# Substitutions in a minibinder against an actinomycete winged helix protein

The target was a winged helix DNA-binding domain-containing protein from Actinomycetes.

Target sequence: MTGHEGRGRLDEIIHPVTRLSICGVLAAGPRWVEFSVVRDTVGVSDSVLSKQSRILEDAGYLAVRKGAIGRRPRTWFRLTDEGRTAFTEHLAWLQNAARLTAGQAPADDGDPEN

Starting binder sequence: PIKIYDVFLQAIGKAKSLKQINKILLIYRRAEEKFFPNGNEYLTEDQRRELLEEFRKALEEDQ

In silico complex, binder last:
């Protein structure tokens, strides 16, 4: 079941950079993170975060908690256990792919690398 | 010509922490919006130099 250790696994739900960024922010800790903090840290609009977080939630990667403080609705996000695993495996895949590509840079035989 | 994604990928491959990865992701998103509002993905020489410097700074800050 774990034949992909060390090279990760591409996840097409997480691969788009905006969703990857949302996962990255949430993966920094185990806690619920408020909508505005995710929005400001990722650097997107409210509508973009709402749309992208819905995609992650529908995939089972994101938990959403709603509440209110006075008249203000509040939303919090957290990666599910499945989402944390998928993100970690995707990131490992992405970094491995990136490092292999760097080793194939289109330099002729004169490689200046150490 | 150099694609913005290829420069981003090189930076991701060098990152050693989630903090550096998150900084690189933010830089990439902002550059994409700034340089390519109409979807063009190829960098000018000036844009490439600017982006590489931003990624270099992000990779140095998490020491």
């Amino acid at each position: 079941m774990t034949g992909h250790e060390g090279r990760g696994r591409l996840d097409e739900i997480i691969h788009p950079v905006t969703r990857l960024s949302i996962c990255g922010v949430l993966a920094a800790g185990p806690r619920w993170v408020e909508f505005s903090v995710v929005r400001d840290t990722v650097g997107v609009s409210d509508s973009v975060l709402s749309k992208q977080s819905r995609i992650l939630e529908d995939a089972g990667y994101l938990a959403v908690r709603k509440g209110a403080i006075g008249r203000r609705p509040r939303t919090w996000f957290r990666l599910t256990d499945e989402g944390r695993t998928a993100f970690t495996e995707h990131l490992a895949w992405l970094q491995n792919a990136a490092r292999l590509t760097a080793g194939q840079a289109p330099a002729d035989d004169g490689d200046p690398e150490n | 010509p150099i694609k913005i994604y290829d420069v981003f990928l090189q930076a991701i491959g060098k990152a050693k922490s989630l903090k550096q990865i998150n900084k690189i992701l933010l830089i990439y998103r902002r550059a994409e919006e700034k340089f390519f509002p109409n979807g063009n993905e190829y960098l000018t020489e000036d844009q490439r130099r600017e982006l590489l410097e931003e990624f270099r700074k992000a990779l140095e800050e998490d020491q």

All structures and binding outcomes described here were predicted by computer, and none was measured.

## 1. Ile21Pro

For Ile21Pro, predicted binding to the target was much lower, and the substitution was discarded. Ile21, in the binder's second helix, had packed against target Leu91, whereas the variant could not be placed reliably on the target. Proline lacks the amide hydrogen needed for helical hydrogen bonding, so it probably distorted the helix as well as shortening a hydrophobic side chain.

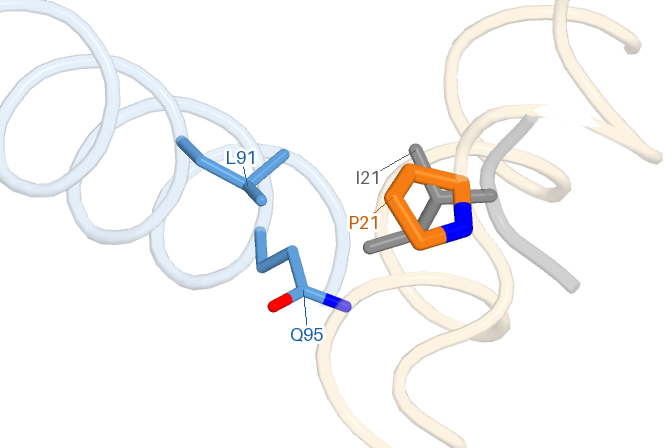
Binder Ile21Pro, overlaid on the parent pose near target Leu91 and Gln95, with the old side chain gray, the new one orange and target residues blue. Dashes in these pictures mark polar contacts in a single prediction; the description keeps to bonds found in a majority of the models.

## 2. Leu18His and Leu25Val

The variant with Leu18His and Leu25Val was predicted to bind far less tightly than the parent sequence and was not kept. In the binder's second helix, Leu18 had covered target Ala27, Ala28 and Phe87; histidine left this patch and lay against target Leu91. Val25 retained the leucine's contacts with target Leu20 and Ser21. Elsewhere, binder Ile12 reached target Ala98 and binder Leu26 reached target Val42, but binder Asn22 lost its hydrogen bond to the backbone of target Gly24. A polar ring may have suited the nonpolar patch poorly, although neither substitution was tested alone.

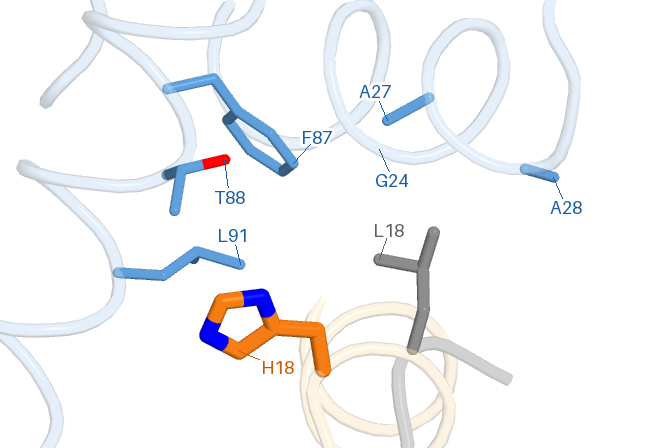
Binder Leu18His with target Gly24, Ala27, Ala28, Phe87, Thr88 and Leu91.

## 3. Ile21Val

For the binder carrying Ile21Val, predicted association was on par with the parent sequence, which was retained. Valine still packed against target Leu91, although binder Ile12 lost its packing with target Gln95. A slightly smaller aliphatic residue thus seemed sufficient, suggesting that the proline in step 1 had acted mainly through the backbone.

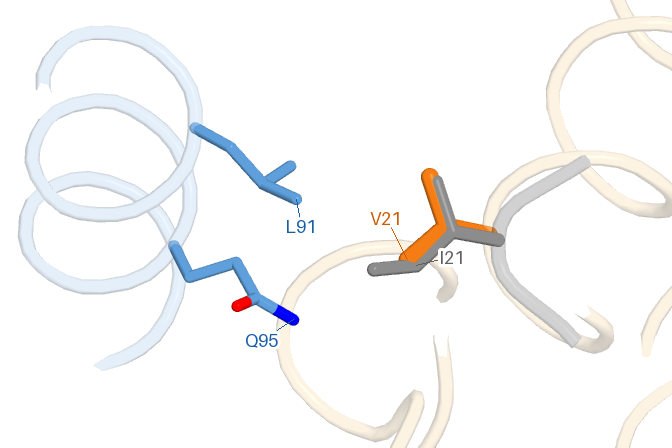
Binder Ile21Val with target Leu91 and Gln95.

## 4. Gly13Phe and Arg29Tyr

For Gly13Phe with Arg29Tyr, predicted binding was much lower, and both were dropped. Gly13, in the binder's first helix, had only grazed target Gln95 and Ala98. Arg29, in the second, had packed against target Thr18 and hydrogen bonded to the backbone of Gly43 in a target loop. The variant had no dependable bound structure. Phenylalanine may have crowded the interface, or tyrosine may have failed to replace arginine's long, flexible hydrogen bond donor; the two effects could not be separated.

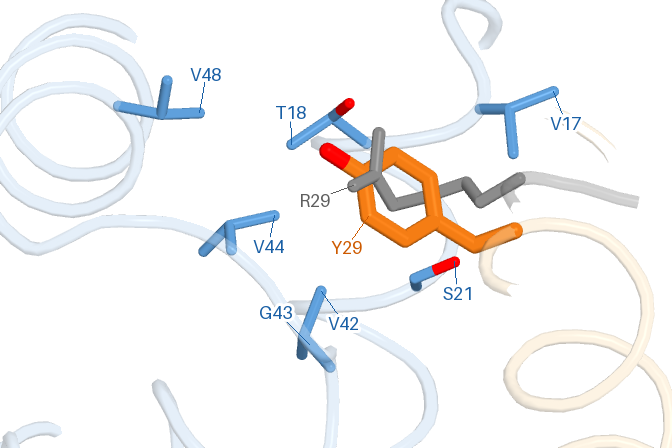
Binder Arg29Tyr with target Val17, Thr18, Ser21, Val42, Gly43, Val44 and Val48.

## 5. Asn22Val

The Asn22Val variant was predicted to bind more tightly than the parent sequence and replaced it. Asn22, in the binder's second helix, had both packed against target Gly24 and hydrogen bonded to its backbone. Valine kept only the packing. Binder Leu26 gained contacts with target Thr41 and Val42, while binder Ile12 lost packing with target Leu94 and Gln95. Glycine leaves a shallow surface on a helix, and a compact nonpolar group probably covered it at a lower desolvation cost than an amide, making the hydrogen bond dispensable.

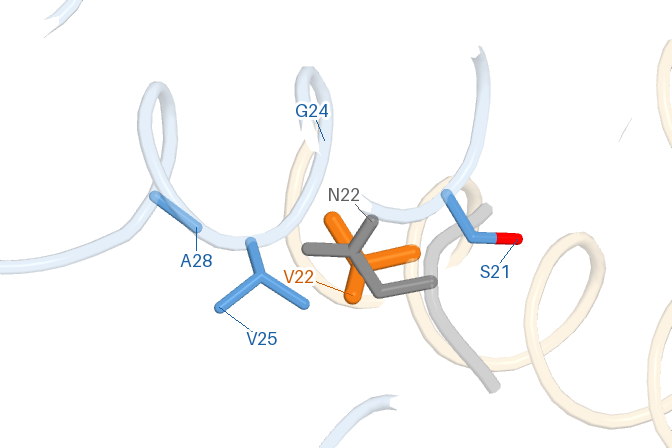
Binder Asn22Val with target Ser21, Gly24, Val25 and Ala28.

## 6. Glu32Ile

For the binder carrying Glu32Ile, predicted association was favored over the parent sequence, and the substitution was carried forward. Glu32, farther along the binder's second helix, had made only marginal contact with target Val17, whereas isoleucine packed against it. Replacing a carboxylate with a branched hydrocarbon beside this valine plausibly extended the hydrophobic interface.

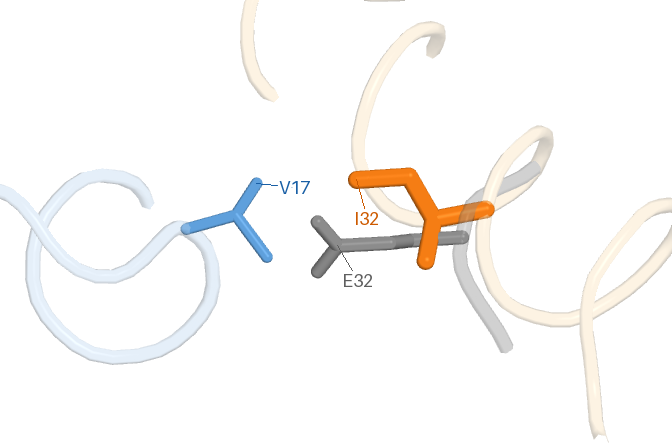
Binder Glu32Ile with target Val17.

## 7. Leu18Pro and Ile32Ala

For Leu18Pro with Ile32Ala, predicted binding was much lower, and the parent sequence was kept. Binder Leu18 had packed against target Ala27 and Ala28, and binder Ile32 against target Val17. No reliable complex emerged for the variant. Trimming hydrophobic side chains at both ends of the second helix's binding face probably removed too much packing, and proline may also have disturbed the backbone. Their individual shares were unknown.

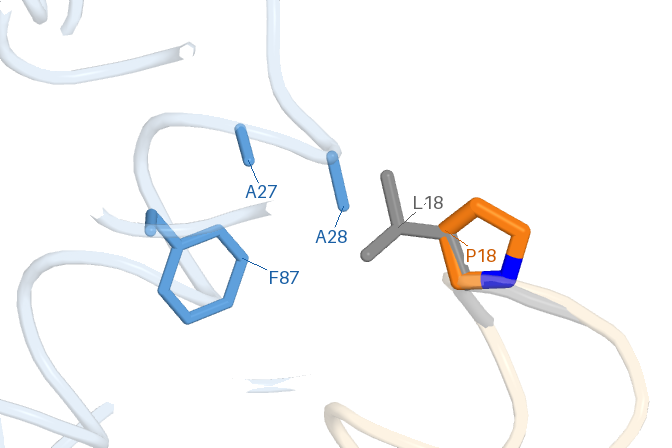
Binder Leu18Pro, overlaid on the parent pose, with target Ala27, Ala28 and Phe87.

## 8. Arg49Lys

The Arg49Lys variant was predicted to bind about as tightly as the parent sequence and was not adopted. Arg49, in the binder's third helix, had brushed Glu113 and Asn114 at the target's C terminus. Lysine kept the positive charge but made no persistent contact, suggesting that this peripheral encounter contributed little.

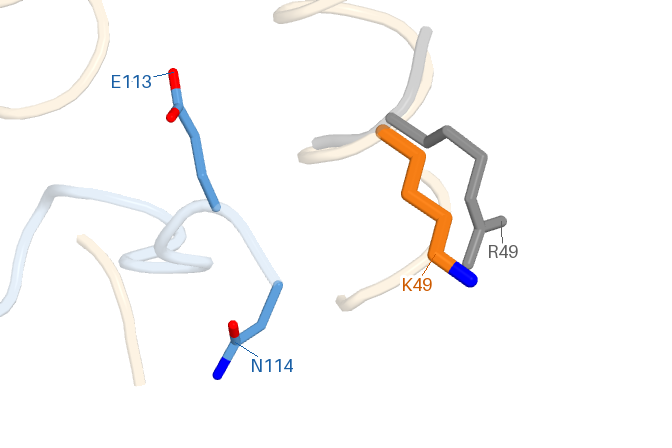
Binder Arg49Lys with target Glu113 and Asn114.

## 9. Leu25Ile and Asn40Gly

For the binder carrying Leu25Ile and Asn40Gly, predicted association was favored over the parent sequence, and both were carried forward. In the parent, binder Leu25 had packed against target Leu20; isoleucine engaged target Ser21 as well. Position 40, in a binder loop, made no lasting target contact with either residue.

In the binder's first helix, Tyr5 gained packing with target His15, and Ile12 recovered its packing with target Leu94 and Gln95. Binder Ala15 lost a backbone hydrogen bond to target Gln95, and binder Leu26 lost contact with target Thr41. Isoleucine's branching may have seated the helices better, but glycine could also have relaxed the loop, so the gain belonged to the pair.

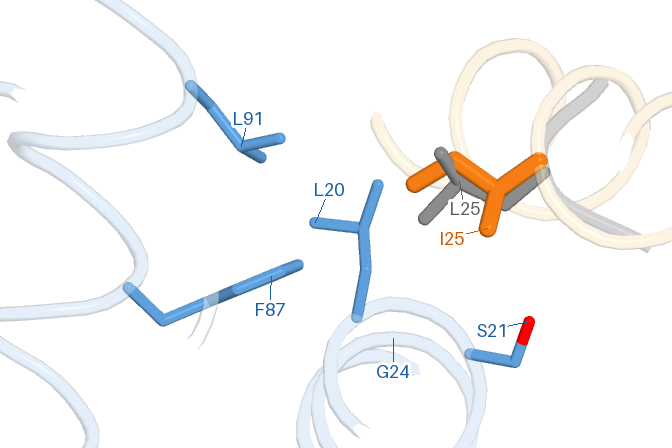
Binder Leu25Ile with target Leu20, Ser21, Gly24, Phe87 and Leu91.

## 10. Gln10Met

For Gln10Met, predicted binding was steady, and the parent sequence stood. Gln10, in the binder's first helix, had skimmed Ala105 and Pro106 in a target loop. Methionine formed no stable contact, so its greater hydrophobicity apparently found nothing to cover.

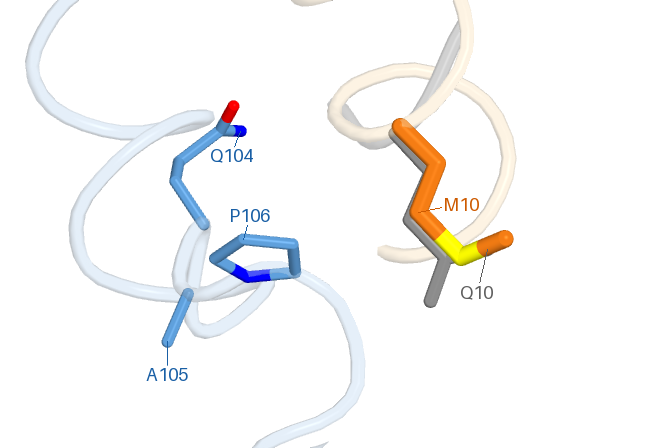
Binder Gln10Met with target Gln104, Ala105 and Pro106.

## 11. Arg30Lys

The Arg30Lys variant was predicted to bind about as tightly as the parent sequence and was set aside. Arg30, in the binder's second helix, had lightly touched target Thr41, and lysine lightly touched both target Thr41 and Val42. Exchanging one long cationic side chain for another seemed immaterial at this edge of the interface.

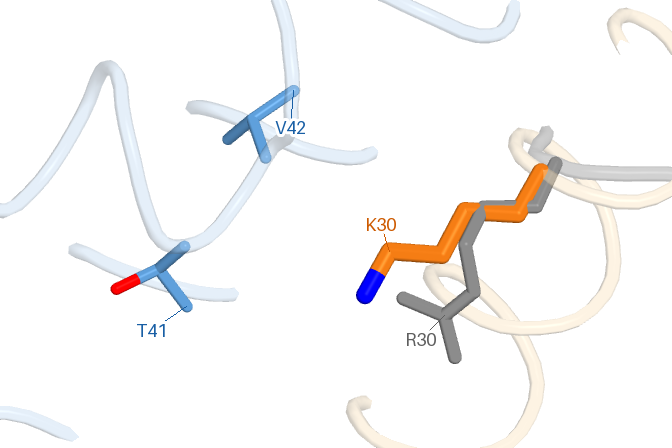
Binder Arg30Lys with target Thr41 and Val42.

## 12. Ile2Ala

For the binder carrying Ile2Ala, predicted association was on par with the parent sequence, so isoleucine was kept. Ile2, in the binder's N-terminal loop, had packed against target Pro106, and alanine did not sustain that contact. Packing between two potentially mobile loops was probably worth little.

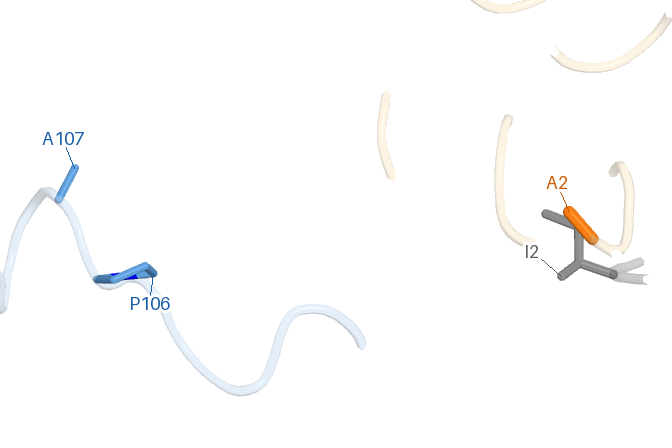
Binder Ile2Ala with target Pro106 and Ala107.

## 13. Ile2Lys and Ile21Val

For Ile2Lys with Ile21Val, predicted binding was essentially unchanged, and neither was adopted. Binder Lys2 gave up the contact with target Pro106, while binder Val21 preserved packing with target Leu91. Binder Val22 gained contact with target Val25 and, as in step 3, binder Ile12 lost packing with target Gln95. The result was consistent with both positions tolerating these changes, even a charge at position 2.

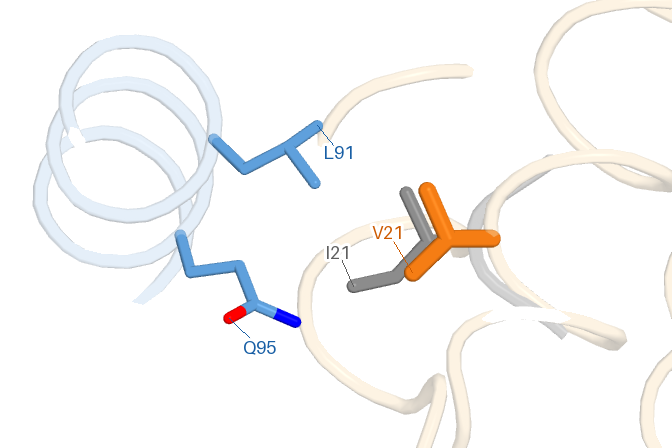
Binder Ile21Val with target Leu91 and Gln95.

## 14. Ile2Leu

The Ile2Leu variant was predicted to bind about as tightly as the parent sequence, which remained in place. Despite matching isoleucine in size, binder Leu2 did not hold the contact with target Pro106. Small, charged and large aliphatic replacements had now all lost this contact without evident cost.

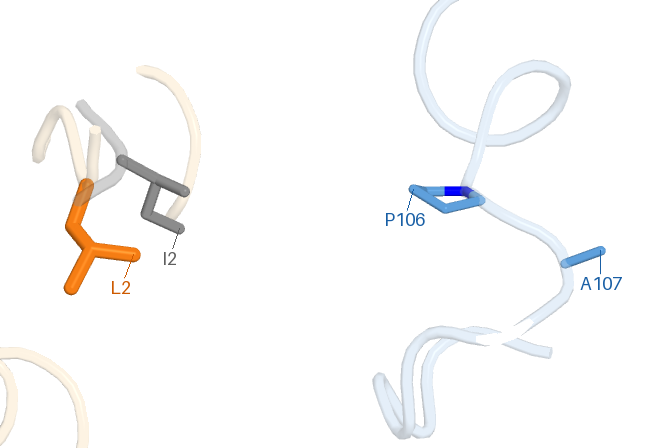
Binder Ile2Leu with target Pro106 and Ala107.

## 15. Arg30Ser

For the binder carrying Arg30Ser, predicted association was on par with the parent sequence, and serine was not retained. The faint contact between binder position 30 and target Thr41 disappeared. Binder Ala15 regained its backbone hydrogen bond to target Gln95, and binder Arg29 formed a hydrogen bond to target Thr18, without net benefit. Neither length nor charge appeared necessary at position 30.

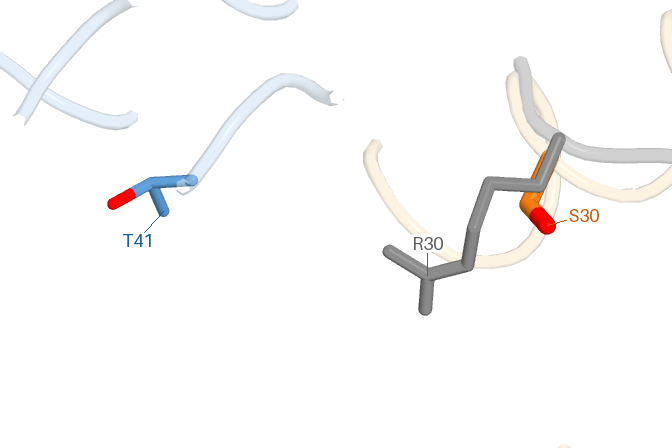
Binder Arg30Ser with target Thr41.

## 16. Arg48Glu

For Arg48Glu, predicted binding was steady, and the parent sequence was kept. Arg48, in the binder's third helix, had only just reached target Pro106, and glutamate made no consistent contact. Binder Ala15 again recovered its backbone hydrogen bond to target Gln95, while binder Arg29 lost packing with target Val42. Tolerance of a charge reversal suggested that this position lay outside the functional interface.

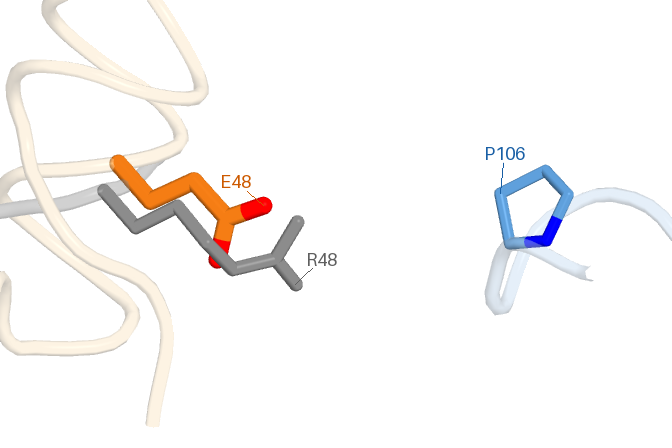
Binder Arg48Glu with target Pro106.

## Final design and what the target favors

The best design came from step 9 and carried Asn22Val, Leu25Ile, Glu32Ile and Asn40Gly. It was predicted to bind far better than the starting binder, with a confidently modelled interface.

Final binder sequence: PIKIYDVFLQAIGKAKSLKQIVKIILIYRRAIEKFFPNGGEYLTEDQRRELLEEFRKALEEDQ

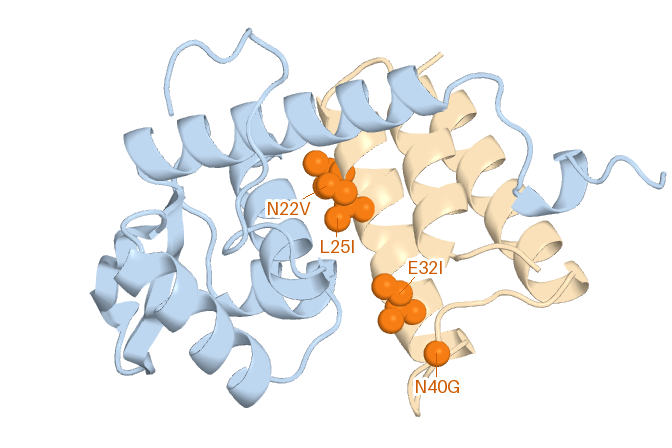
The final complex, with the target pale blue, the binder pale orange and side chains that differ from the start shown as orange spheres.

The predictions favored a largely aliphatic face along the binder's second helix. This placed Leu18 on target Ala27 and Ala28, isoleucine or valine at position 21 on target Leu91, and a compact valine at position 22 over target Gly24. It continued with Ile25 on target Leu20 and Ser21, supported only jointly with binder Gly40, and Ile32 on target Val17. Binder Arg29 supplied hydrogen bonds to the backbone of target Val42 and Gly43.

Other contacts were modelled but not tested by substitution. Binder Leu26 met target Val25 and Val42, and binder Tyr28 met target Val17. In the binder's first helix, hydrophobic Tyr5, Phe8, Leu9 and Ile12 surrounded target Leu94, with Ile12 also making a backbone hydrogen bond to target Gln95.

The predictions argued against proline at binder position 21. Less directly, because these changes came in pairs, they disfavored histidine or proline at 18, valine at 25, alanine at 32, and aromatic residues at 13 and 29. Binder positions 2, 10, 30, 48 and 49 tolerated every replacement tried but offered no predicted gain, so the computed results favored refining nonpolar packing along the second helix while preserving its backbone.